# Designing a minibinder against Mediator subunit 31

A tryptophan stands out in the largely helical site studied here on Mediator of RNA polymerase II transcription subunit 31, from Coccomyxa. The binder is a helical protein of 91 residues.

Target sequence: MAALPDERRRFELELEFINSLANPQYVQWIAQTYGNDTSFLEYLQYLLYWKQPQFAKYIIYPHSLHFLGLLQSPEFRTAVALAPVRELIENQQFFMWQHFRKDRELSHEGSNASADQR

Starting binder: SAKEKALEKAADKLDEILEEMSPERIRELKAKVKAKGSPEALQEFEDLVTFLGDFIIAIIIALKKGDVEGAEENVEWAEGAAEQIEEVANS

Every structure and outcome here is computed, and none is measured in an assay. Each round mutates the parent sequence, meaning the best design so far, and is compared with it.

## Round 1

A58, in binder helix 3, rests against the target's L70 and F76. Is A58V neutral for binding?

Prediction: No, it is highly detrimental, and no reliable complex emerges. Valine's branched side chain may crowd this spot.

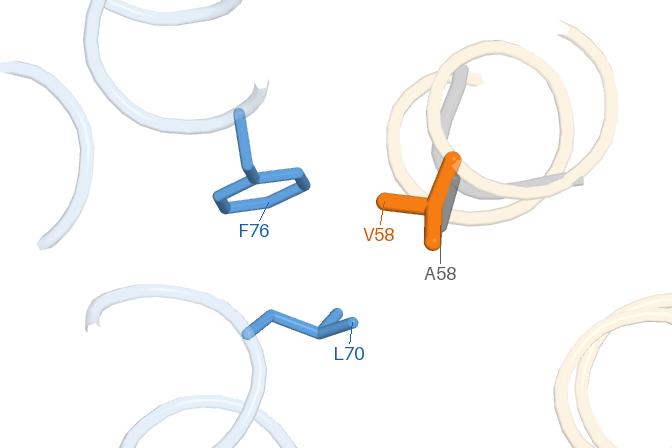
A58V overlaid on the parent's pose near L70 and F76, with the old side chain gray, the new one orange and target residues blue. Here and below, any dashes link polar atoms that lie close in one sampled model; a bond that most other predictions lack is treated as absent in the text.

## Round 2

E73, in binder helix 4, touches the target's H66. What is the likely effect of E73H?

Prediction: Likely a large loss in binding, with the binder's placement uncertain. Histidine's ring may fit poorly beside H66.

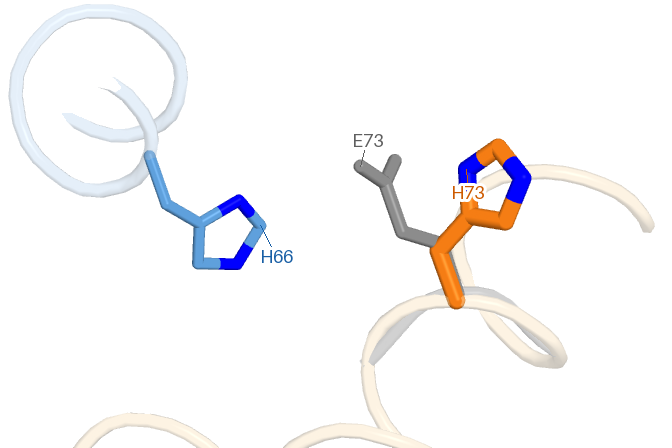
E73H overlaid on the parent's pose, with target H66.

## Round 3

The binder's F51 touches target P24, H63 and F67, while F55 touches H66, F67 and L70. Its I57 meets F76 and A79, and N74 hydrogen-bonds to H66. Does F51Y+F55L+I57N+N74S affect binding?

Prediction: It seems to, weakening it sharply and leaving no dependable pose. Hydrophobic packing and a hydrogen bond change together, so no single mutation can be blamed.

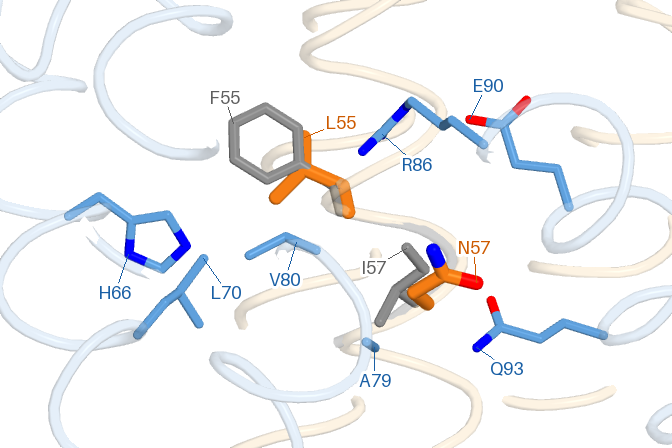
I57N and F55L overlaid on the parent's pose, with target residues including H66, L70 and A79.

## Round 4

In the binder, P39 has no steady contact, T50 meets target P24 and R86, and G53 grazes R86 and E90. W77 lies against P62, H63 and H66, hydrogen-bonding to the last. Is P39E+T50D+G53Y+W77F neutral?

Prediction: No, it is very detrimental, and the docking becomes uncertain. Added bulk at 53 or the lost indole at 77 could contribute.

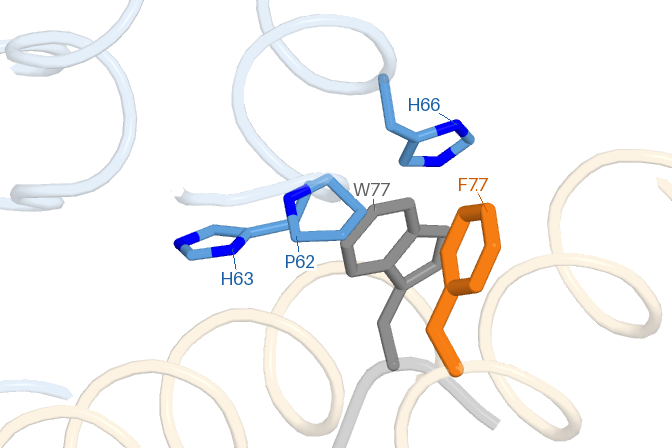
W77F with target P62, H63 and H66.

## Round 5

E8, in binder helix 1, only brushes the target's R101. What is E8I likely to do?

Prediction: Likely a large loss in binding, without a trustworthy pose. So faint a contact hardly explains this, though attraction to the arginine may matter.

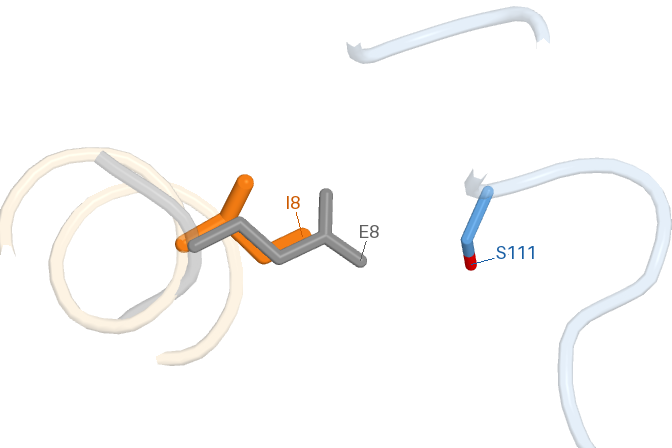
E8I overlaid on the parent's pose, with target S111.

## Round 6

The binder's D15 hydrogen-bonds to target W97 and forms a salt bridge with R101. Its F51 and F55 flank target F67, and K64 lies against F100. Does D15Q+F51L+F55S+K64V affect binding?

Prediction: It seems to, weakening it greatly, with no settled complex. A charge pair and two aromatic rings go at once, so the cause is unresolved.

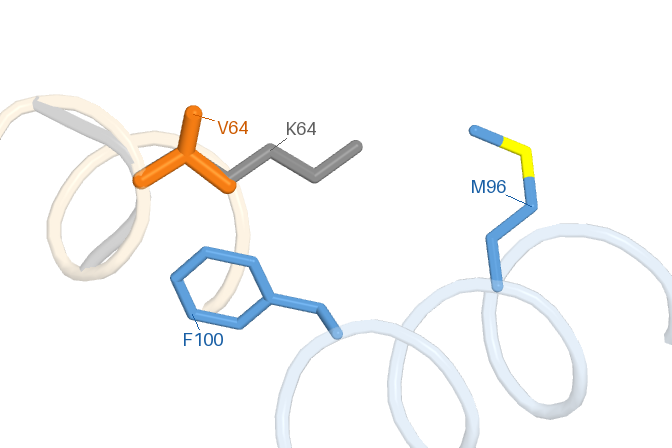
K64V overlaid on the parent's pose, with target M96 and F100.

## Round 7

Is D15E neutral, given that the binder's aspartate engages both W97 and R101 on the target?

Prediction: No, it is strongly detrimental, and no convincing pose remains. The charge is unchanged, which suggests that side-chain length matters for reaching both partners.

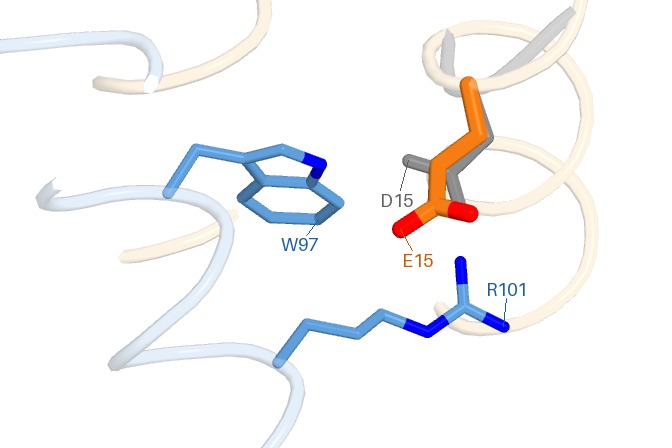
D15E overlaid on the parent's pose, with target W97 and R101.

## Round 8

D12, in binder helix 1, also forms a salt bridge with target R101. What is the likely effect of D12W?

Prediction: Likely a large loss in binding, with no reliable placement. Tryptophan cannot form that salt bridge, which may be the reason.

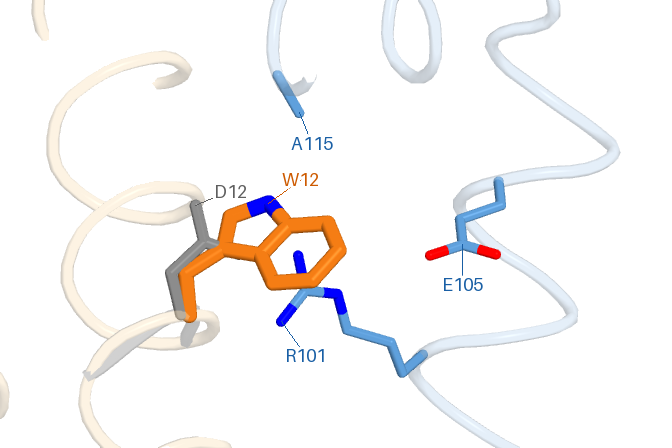
D12W overlaid on the parent's pose, with target R101, E105 and A115.

## Round 9

D54, in binder helix 3, touches target F67 and F76 and forms a salt bridge with R86. Does D54W affect binding?

Prediction: It seems to, and binding improves. The pose shifts, and W54 contacts target P24, V27, Q28, F67, F76, V80 and L88. Filling this mostly hydrophobic pocket probably outweighs the lost salt bridge. D54W is carried forward.

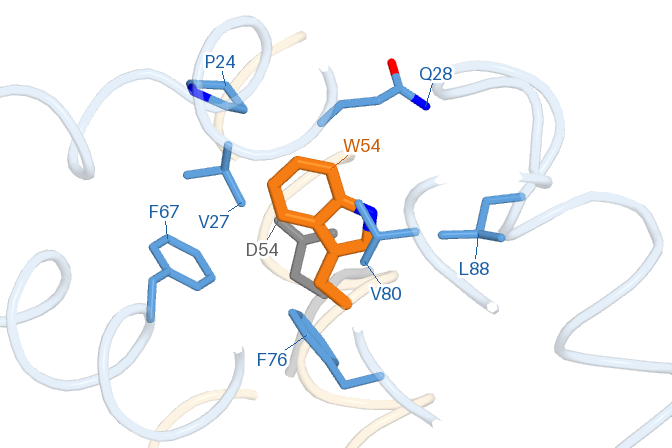
D54W with target residues including P24, F67, F76 and L88.

## Round 10

The binder's F51, one turn from W54, touches target P24, H63 and F67. Is F51A neutral?

Prediction: No, it is beneficial. A51 touches only P24, but the pose shifts again. W54 gains a hydrogen bond to the P24 backbone and contact with target A83, and binder T50 hydrogen-bonds to target Q25. The smaller residue may let the tryptophan settle better. F51A joins the parent sequence.

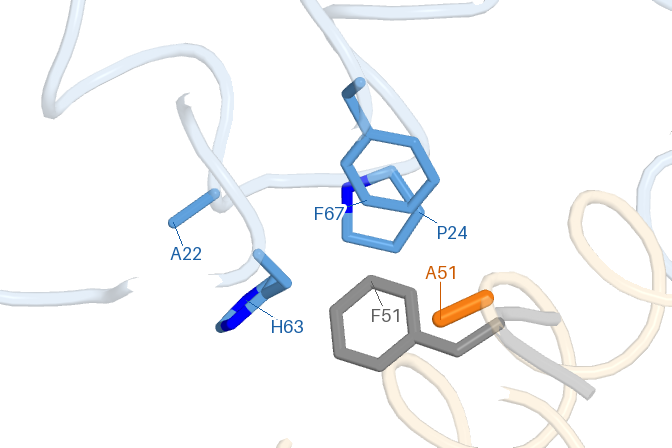
F51A with target A22, P24, H63 and F67.

## Round 11

N74, in binder helix 4, hydrogen-bonds to target H66. What is the likely effect of N74A?

Prediction: Likely a large loss in binding. Alanine scarcely reaches H66 and its side chain cannot hydrogen-bond, which suggests that this bond is important.

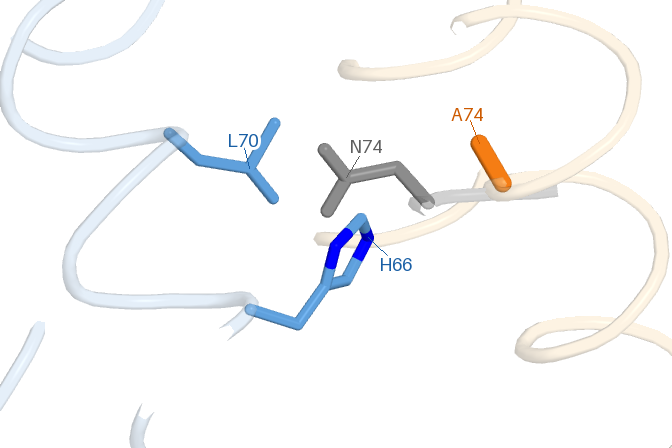
N74A with target H66 and L70.

## Round 12

The binder's A51 touches just P24 on the target. Does A51E affect binding?

Prediction: It doesn't appear to. Glutamate keeps P24 and adds F67, so a flexible side chain seems to fit without benefit. The parent sequence keeps alanine.

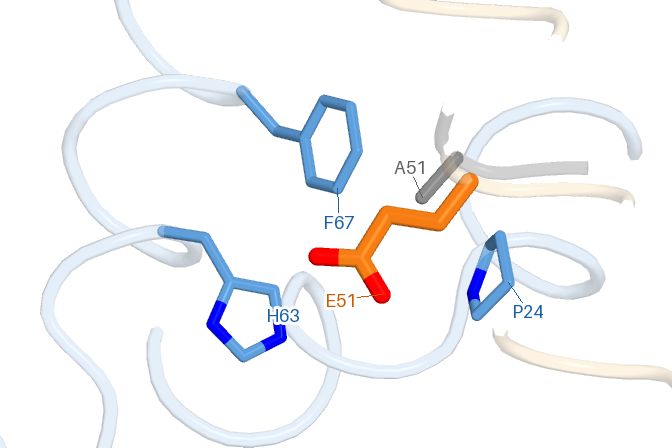
A51E with target P24, H63 and F67.

## Round 13

E19, in binder helix 1, makes no lasting target contact. Is E19W neutral?

Prediction: Yes, about neutral. Tryptophan finds no steady partner either, probably because the position lies outside the interface. It is not kept.

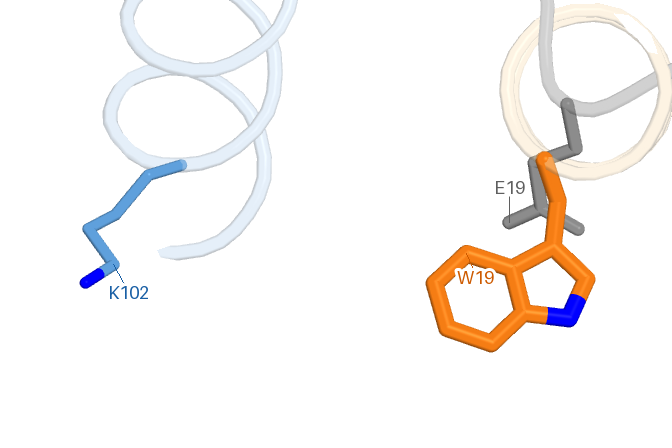
E19W with target K102.

## Round 14

The binder's E73 still touches target H66. What is the likely effect of E73K?

Prediction: Likely no real change, so E73 stays. Lysine keeps the H66 contact, while binder L18 and L63 pick up target Q93 and F100. Flexibility may matter more than charge here, although histidine was tried on a different parent sequence.

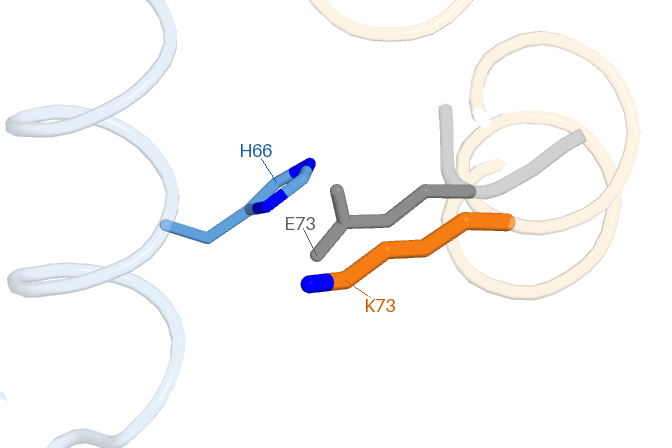
E73K with target H66.

## Round 15

In binder helix 2, R27 has no steady contact and K30 sits near the like-charged target R86. In helix 3, D47 touches target P24, and F55 touches H66 and F67. Does R27K+K30L+D47N+F55Y affect binding?

Prediction: It seems to, and binding improves. N47 and Y55 keep the old contacts, K27 stays clear of the target, and L30 grazes target E90. The T50 hydrogen bond to Q25 is lost. Relief of repulsion from R86 is plausible, but no mutation is tested alone. All four are carried forward.

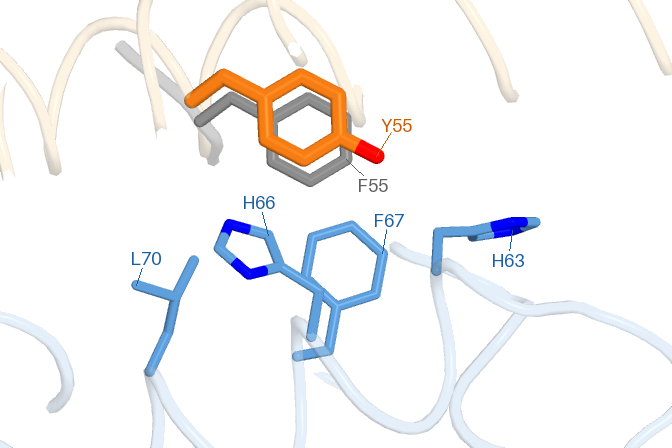
F55Y with target H63, H66, F67 and L70.

## Round 16

I26, in binder helix 2, lightly touches target I89. Is I26R neutral?

Prediction: No, it is detrimental. R26 forms a salt bridge with target E90 and the pose shifts. Other contacts appear, including a salt bridge from binder E8 to target R104, but T50 and W54 both lose target V85. That packing may be worth more than the new charge pairs. I26 stays.

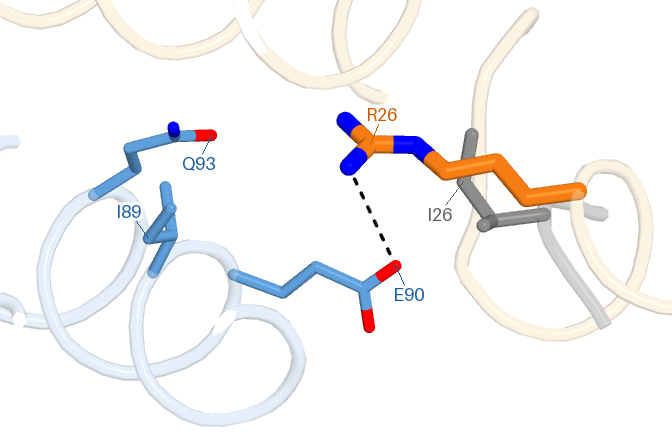
I26R with target I89, E90 and Q93.

## What does this target want from a binder?

The best design comes from round 15 and carries R27K+K30L+D47N+F51A+D54W+F55Y. Its modelled interface is confident, and it is predicted to bind far better than the start.

Final binder: SAKEKALEKAADKLDEILEEMSPERIKELLAKVKAKGSPEALQEFENLVTALGWYIIAIIIALKKGDVEGAEENVEWAEGAAEQIEEVANS

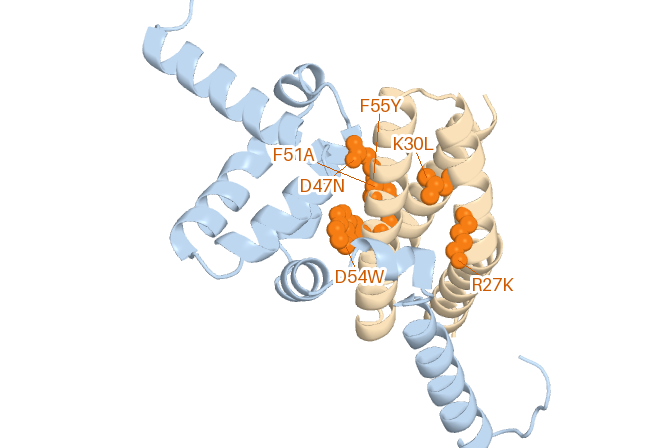
The final complex, with the target pale blue, the binder pale orange and the changed side chains as orange spheres.

The predictions favor tryptophan at binder position 54, filling the pocket around target P24, F67, F76, V80, V85 and L88. Beside it, they favor alanine or glutamate over phenylalanine at 51, and alanine over valine at 58. Binder Y55, I57 and I61 extend the packing across target F67 and F76.

Two polar anchors are also favored. Binder E8, D12 and D15 supply acids around target R101, with the short D15 also hydrogen-bonding to W97. Binder N74 hydrogen-bonds to target H66, with W77 packed alongside.

The predictions argue against replacing those acids with hydrophobic residues, lengthening D15, removing the N74 amide, placing histidine at 73, or gaining a salt bridge at 26 at the expense of packing near W54.